# Changing a minibinder along a strand of peptide deformylase

The surface this binder covers on peptide deformylase from Actinomycetes consists of an exposed β-strand, a nonpolar patch beside it, and a rim of loops and helix carrying several acidic residues. The binder, a 70-residue miniprotein, meets it mainly with a strand and a helix.

Target sequence: MAKRKTKRSPKPAPIRQYGDPVLRTKADPVTMFDDALAQTVELMFASMYEARGVGLAANQIGLSHSLFVMDCEGVVAVVANPRVTDLSEETAIGPEGCLSVSGHNYPTSRAVRATVVGQDQTGAPIEITGEGEVARCLQHETDHLNGKVYLDRLSGEVRRQARQEVETV

Starting binder sequence: MEESEFENPIEVTVRDGDIETIYRFYISPDKILVIVRVRGTTIRRNHNPAQLARLLKFLKREMKRKGLIR

A model of the two together, with the target as the first chain:
């Protein structure tokens, strides 16, 4: 009996950590929606799942593409060239961590509802309107592609504490 | 793009534990609108029919990632 051929997942990429310059570089627009982009998407999902994350931006694995993936609260999505087009006035403070700030979690204020537009991996226009943790993820991942990390969103004592704890030694 | 521009949408509801995902497809000769709703999140995609095969492949991979198909 012939064996069924098993699909191979790409080998996960290492997650770049806070201090790496790639995390501070604005990502380049995605202009080609081809098989190479699809391969990059599969690599990003594999890397995100290996690190047990719910979202990943391409620069977190050293790629300059304006591209993120997510699997958050049942929302599985790929967004190229994301732009936040709407944020609720209402915000909430909630725990937030980052695969690139390993071992840390801080109370972070985010809009409770967010809308992101961009393209999916086929180049088709996509719009995601989410709330709660999905809204947090949408804002978090879009920030990465603009060279921001969630620590930049902290203020007051929380920000001071985070700088001490993350930048120690 | 508005749902009212389409006729006879196809709706698929998929359940994974306590998570319910509703896919609604509005298909015409020159437009495809896909709306996905899950836990208060709405995803809207606009495709042209020439990319239908790519759309189906993408959705299949998405469903596999969610454990909804093999």
């Amino acid at each position: 009996m012939a064996k069924r051929k098993t699909k191979r997942s790409p080998k996960p990429a290492p997650i770049r950590q806070y201090g790496d310059p790639v995390l501070r570089t604005k990502a380049d627009p995605v202009t080609m929606f081809d098989d190479a982009l699809a391969q990059t998407v599969e690599l990003m999902f594999a890397s995100m799942y290996e690190a047990r994350g719910v979202g990943l931006a391409a620069n977190q694995i050293g790629l300059s593409h304006s591209l993120f993936v997510m699997d958050c609260e049942g929302v599985v999505a790929v967004v190229a060239n994301p732009r936040v087009t709407d944020l609720s006035e209402e915000t909430a403070i909630g725990p937030e961590g980052c695969l690139s700030v390993s071992g840390h979690n801080y109370p972070t204020s985010r809009a409770v509802r967010a809308t992101v537009v961009g393209q999916d991996q086929t180049g088709a226009p996509i719009e995601i309107t989410g709330e709660g943790e999905v809204a947090r993820c949408l804002q978090h991942e879009t920030d990465h592609l603009n060279g921001k990390v969630y620590l930049d969103r902290l203020s007051g004592e929380v920000r001071r504490q985070a700088r001490q704890e993350v930048e120690t030694v | 793009m508005e749902e009212s521009e389409f006729e006879n949408p196809i709706e698929v509801t998929v359940r994974d534990g306590d998570i319910e995902t509703i896919y609604r497809f509005y298909i015409s000769p020159d437009k495809i609108l896909v709306i996905v709703r899950v836990r208060g999140t709405t995803i809207r995609r606009n495709h042209n029919p020439a990319q239908l095969a790519r759309l189906l492949k993408f959705l299949k991979r998405e469903m596999k990632r969610k454990g909804l198909i093999r």

At the start, the binder's fourth strand pairs with the backbone of target P125, E127 and T129, while its helix lies across target E42, F45, V76 and V78. Each candidate is made from, and compared with, the best design so far, called the incumbent. All structures here are predictions, and every gain or loss in binding is a computational model's judgment of them rather than a measurement.

## 1. I43L

I43L, in the binder's fourth strand, is a predicted loss. Isoleucine rests against target I126 and I128, whereas leucine keeps I128 but trades I126 for V75. The two side chains are alike in size and hydrophobicity, so shape probably matters here.

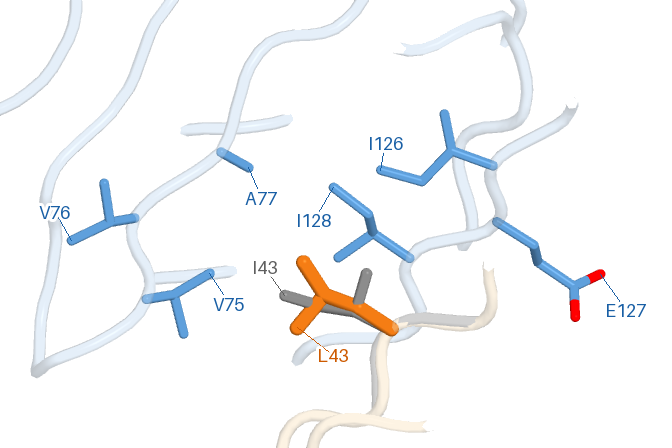
I43L beside target V75, V76, A77 and I126 to I128, with the old side chain gray, the new one orange and target residues blue. Throughout, dashed lines are the polar contacts of just the one model drawn; only those that persist from model to model count as bonds in the text.

## 2. G40Q/T41S

G40Q/T41S, where a loop enters the fourth strand, is predicted to be severely damaging. In the incumbent, binder G40 grazes target T129 and E131, and T41 sits against target V75 and G130. The candidate cannot be placed reliably. Losing glycine's backbone freedom or threonine's methyl group could each be responsible.

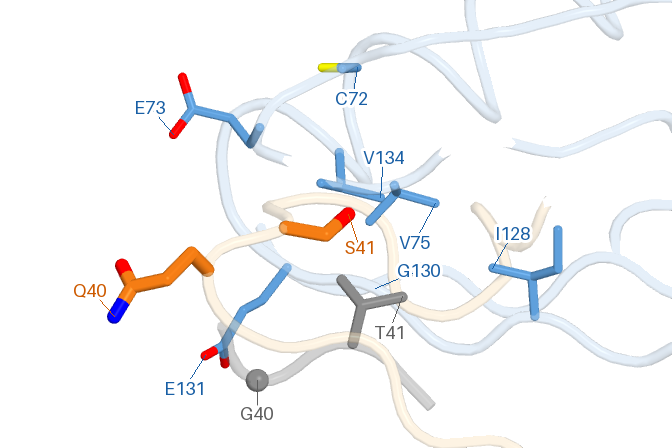
G40Q/T41S laid onto the earlier pose, near target V75, I128, G130 and E131.

## 3. V38I/K66R

V38I in the third strand and K66R in the helix are together predicted to be tolerated, which leaves the incumbent in place. Binder I38 keeps target G74 but loses V75, and R66 gives up lysine's hydrogen bond to the G74 backbone. New packing of binder Q51 against target T122 and A124 may compensate.

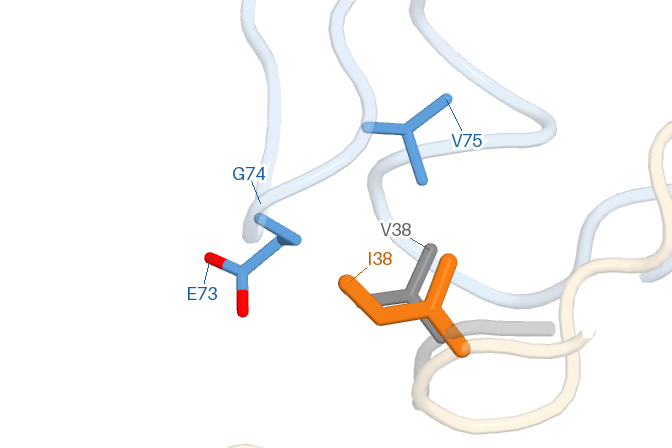
V38I beside target E73, G74 and V75.

## 4. R39M/E62N

The prediction hardly moves with R39M/E62N. Methionine removes the binder loop's salt bridge to target E73, and asparagine loosens the helix's contact with target V76. Binder Q51 and F58 gain packing while R65 and K66 lose contacts, so opposing effects may be cancelling.

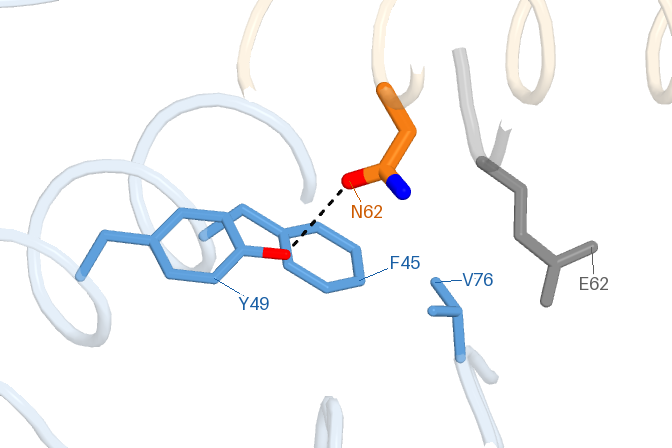
E62N near target F45, Y49 and V76, with the old binder laid onto the new pose.

## 5. R54N

R54N, in the helix, is predicted to be neutral. Arginine hydrogen-bonds to the backbone of target F33 and leans on T122, while the shorter asparagine makes no lasting contact. Either those interactions are dispensable, or a new salt bridge from binder R44 to target E127 offsets them.

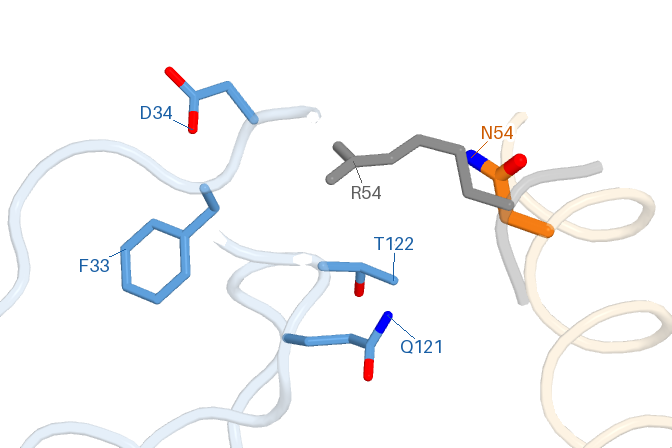
R54N with target F33, D34, Q121 and T122.

## 6. R54Y/R61N

The helix changes R54Y/R61N bring neither a predicted gain nor a loss. Tyrosine retains the packing against target T122 without the bond to F33, and binder N61 loses arginine's salt bridge to target E42. Neither arginine appears essential in this setting.

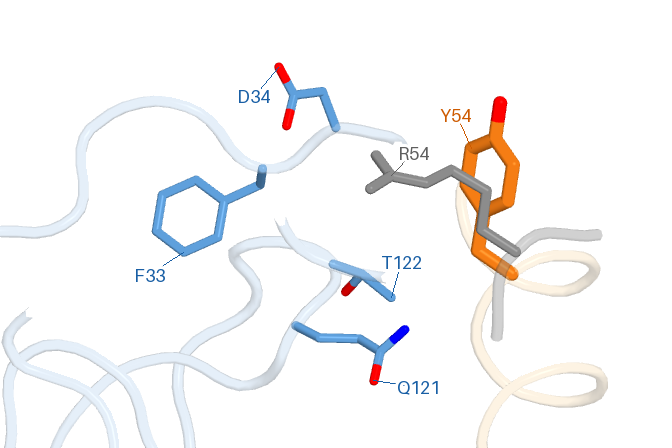
R54Y with target F33, D34, Q121 and T122.

## 7. K66H

K66H, late in the helix, is a predicted gain and becomes the incumbent. Lysine hydrogen-bonds to the backbone of target G74 and touches V76, but histidine holds no steady contact, so local contacts do not explain the result.

The benefit may be indirect. Binder R44 gains a salt bridge to target E127, R61 gains a hydrogen bond to target Q121, and R54 moves its backbone bond from target F33 to T122. Against that, binder H47 and F58 lose contacts with target D120 and Q121.

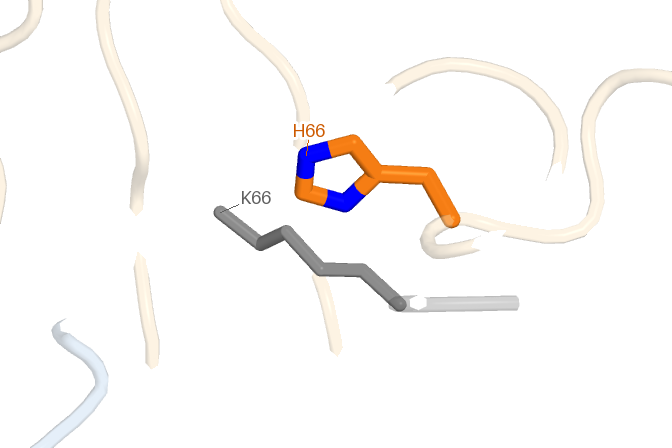
K66H with the old binder laid onto the new pose and no target residue near enough to draw.

## 8. R65K

R65K, also in the helix, gives a large predicted loss. The incumbent's arginine lies against target V76. With lysine the pose shifts, and the side chain meets target R8 and S9 instead. Since the charge is unchanged, arginine's reach or its flat guanidinium group may help seat the helix.

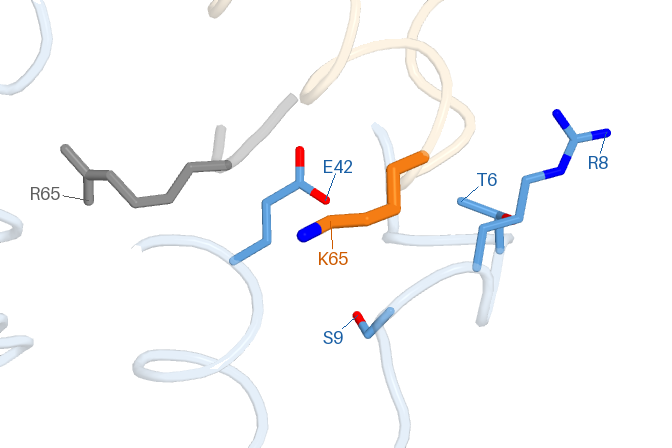
R65K near target T6, R8, S9 and E42, with the old binder laid onto the new pose.

## 9. R45G/K57Q

R45G in the fourth strand, paired with K57Q in the helix, is predicted to be damaging. Glycine removes a salt bridge to target D120 and most of the contact with I126, which binder I43 also releases. Binder K57 only brushes target T122 to begin with. That makes R45G the likelier cause, especially as glycine suits strands poorly, though it is not tested alone.

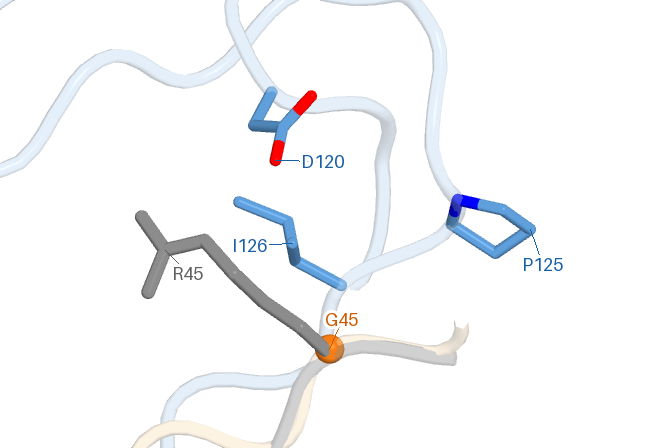
R45G beside target D120, P125 and I126.

## 10. R39D

A large predicted loss follows the loop change R39D. Arginine forms a salt bridge with target E73, and the aspartate candidate has no dependable pose. Placing one negative charge next to another plausibly turns attraction into repulsion.

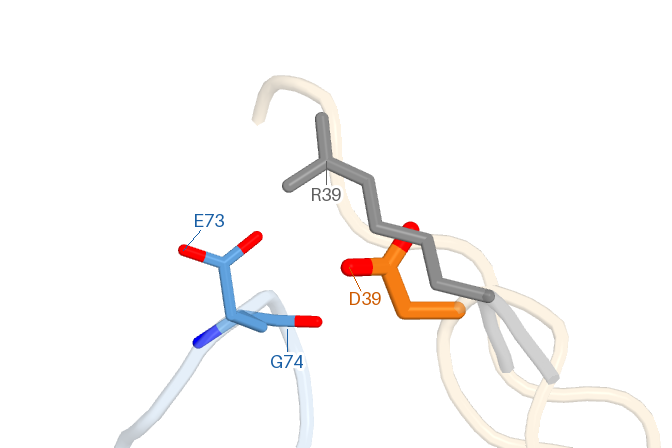
R39D laid onto the earlier pose, beside target E73 and G74.

## 11. I19T/T42N

I19T/T42N, in the second and fourth strands, comes out as a predicted loss. Binder T19 only skims target G74, where isoleucine packs, while N42 preserves the backbone hydrogen bond to target T129. Reduced packing and asparagine's weaker preference for strands are both possible causes.

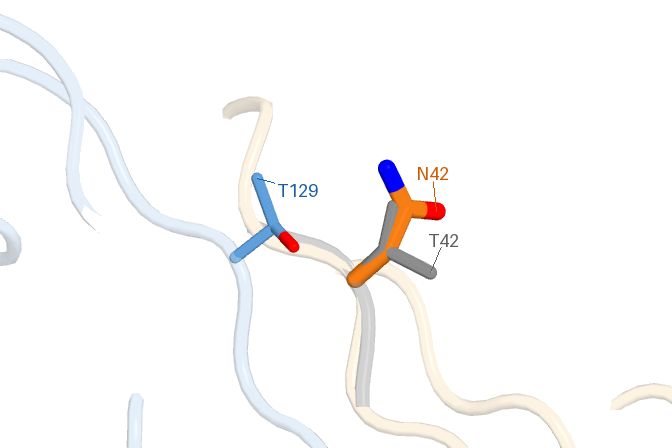
T42N opposite target T129.

## 12. R39L

R39L is predicted to be damaging. Leucine cannot form the salt bridge to target E73, and binder R61 also loses its bond to target Q121. Removing the charge seems to cost less than reversing it. The bridge is not indispensable, however, since methionine is tolerated alongside E62N in candidate 4.

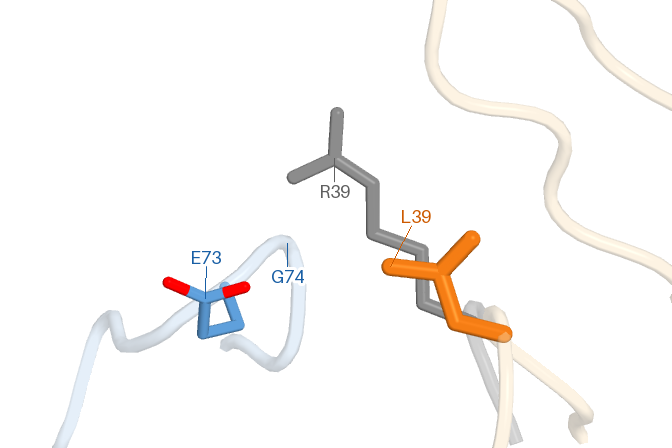
R39L beside target E73 and G74.

## 13. R44H

With R44H, in the middle of the fourth strand, the result is a predicted loss. Histidine keeps the backbone hydrogen bond to target E127 but loses arginine's packing and salt bridge with that residue. The bond from binder R61 to target Q121 goes too. A long, positive side chain appears to add something beyond strand pairing.

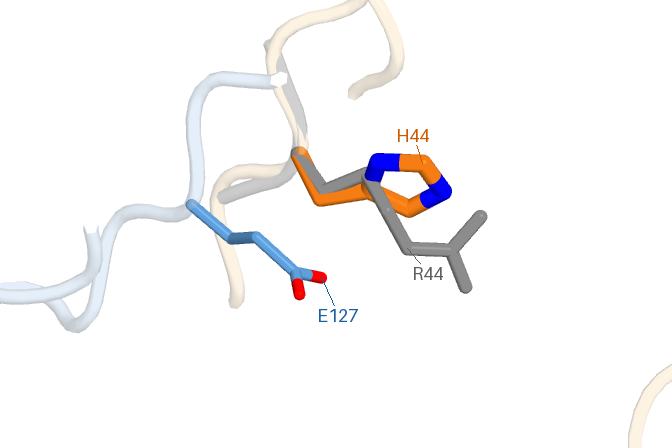
R44H opposite target E127.

## 14. N46Y/R61K

N46Y in the fourth strand and R61K in the helix are jointly predicted to be highly damaging. Tyrosine keeps both the backbone bond and the packing with target P125. Lysine leaves target Q121 for a salt bridge with E42, neighboring helix contacts rearrange, and binder I19 loses target G74. These contacts do not readily explain so large a loss or show which change causes it.

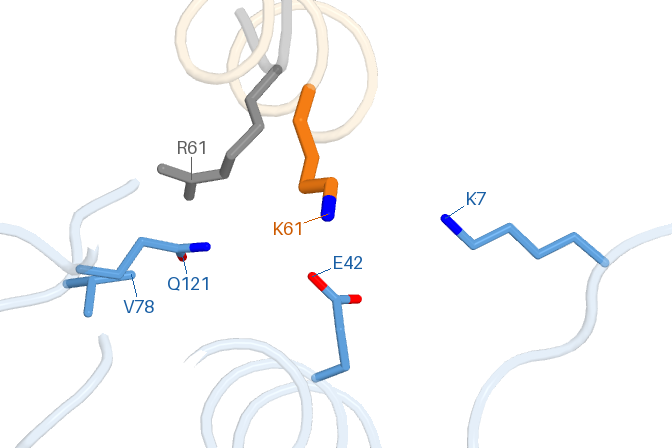
R61K among target K7, E42, V78 and Q121.

## 15. V36T/L55Y

V36T in the third strand and L55Y in the helix are together predicted to be advantageous, and both pass into the incumbent. Neither original residue holds a steady target contact. T36 still has none, and Y55 only brushes the target loop from D120 to T122.

The pose shifts, however. Binder H47 regains its hydrogen bond to target D120, and Q51 packs against target T122 and bonds to its backbone, while binder R44, R61 and R65 each give up an interaction. A better fit against that loop may explain the gain, but neither change can be credited alone.

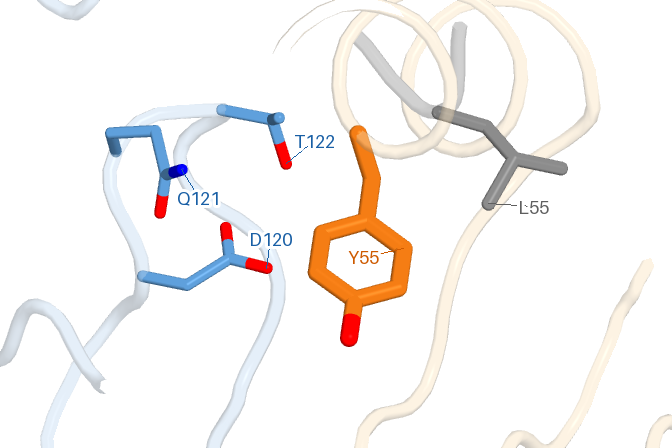
L55Y near target D120, Q121 and T122, with the old binder laid onto the new pose.

## 16. I19A/I43V

I19A/I43V yields a predicted loss. Binder A19 no longer reaches target G74, while V43 still contacts target I126 and I128 with a smaller side chain. Both changes probably bury less nonpolar surface. Candidate 11 also shrinks binder I19 and fares worse, though it too carries a second change.

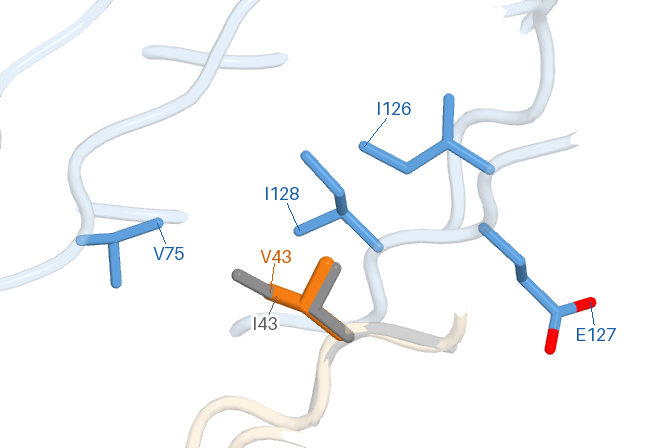
I43V beside target V75, I126, E127 and I128.

## 17. I43K/Q51L

For I43K/Q51L, in the fourth strand and the helix, the predicted loss is large. No trustworthy pose emerges, so only the old contacts offer clues. Lysine would bring a charge against the nonpolar target I126 and I128, and leucine cannot replace glutamine's hydrogen bond to the backbone of target T122.

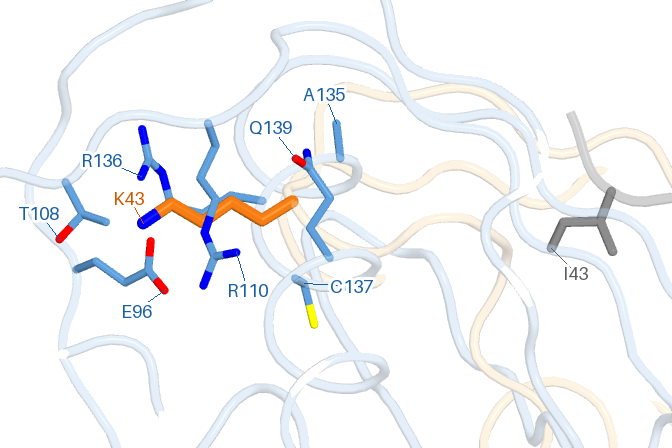
I43K laid onto the earlier pose, with target residues including E96, R110, R136 and Q139.

## 18. P9S/H66K

P9S/H66K brings a predicted gain and becomes the incumbent. Binder position 9, in the first strand, has no steady target contact either way, but serine may suit a strand better than proline, which lacks a backbone NH.

At binder position 66, histidine by now hydrogen-bonds to target D71, and lysine makes that a salt bridge. This reverses candidate 7, before which lysine contacts target G74 and V76 instead. Lysine's value may therefore depend on the pose, or P9S may supply the gain.

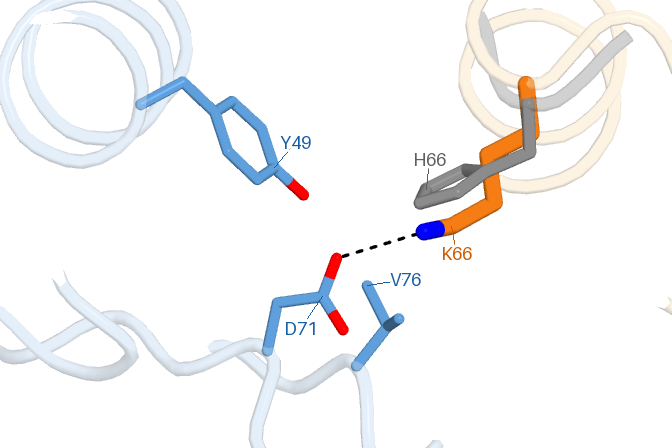
H66K with target Y49, D71 and V76.

## 19. R39K

R39K is predicted to be tolerated without improvement, so the incumbent keeps arginine. Lysine preserves the salt bridge to target E73, suggesting that either positive side chain serves this loop.

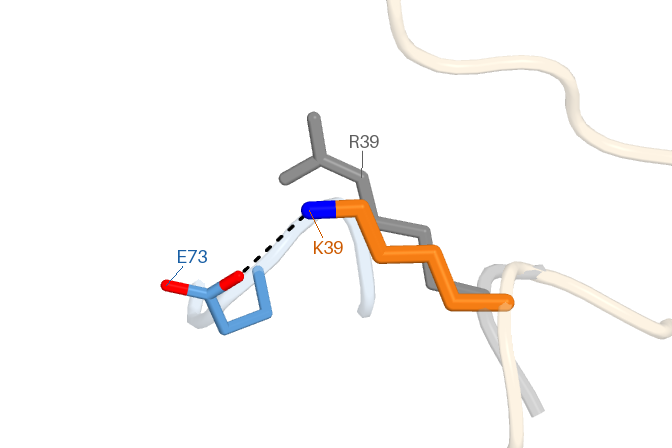
R39K beside target E73.

## What this target wants from a binder

The best design is candidate 18, a large predicted gain over the start with a confidently modelled interface. It carries P9S/V36T/L55Y, with position 66 back to lysine.

Final binder sequence: MEESEFENSIEVTVRDGDIETIYRFYISPDKILVITRVRGTTIRRNHNPAQLARYLKFLKREMKRKGLIR

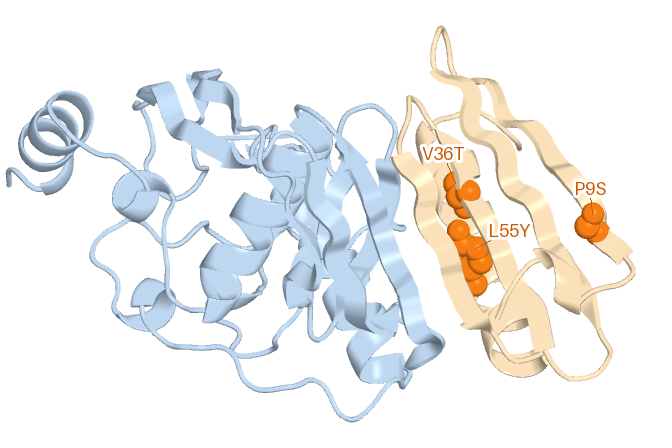
The final complex, with the target pale blue, the binder pale orange and side chains that differ from the start as orange spheres.

The predictions favor a binder strand whose positions 42, 44 and 46 pair with the backbone of target T129, E127 and P125. Around it they favor close packing by β-branched side chains: binder I43 against target I126 and I128, T41 against target V75, and I19 against target G74.

The acidic rim is best met by positive residues: arginine or lysine at binder position 39 for target E73, arginines at 44 and 45 for target E127 and D120, and, in the final pose, perhaps lysine at 66 for target D71. Binder H47 and Q51 hydrogen-bond to the target's D120 to T122 loop, F58 covers target F45, V76 and V78, and R65 ends up against target Y49. Binder position 54 is more forgiving. None of the three net changes makes a firm target contact, so residues that may shape the fold or pose also deserve attention.

The predictions disfavor an acid or leucine at binder position 39, leucine at 43, histidine at 44 and lysine at 65. With less certainty, because the changes come in pairs, they also argue against burying a charge at 43, shrinking I19 or R45, altering the G40 and T41 turn, and combining N46Y with R61K.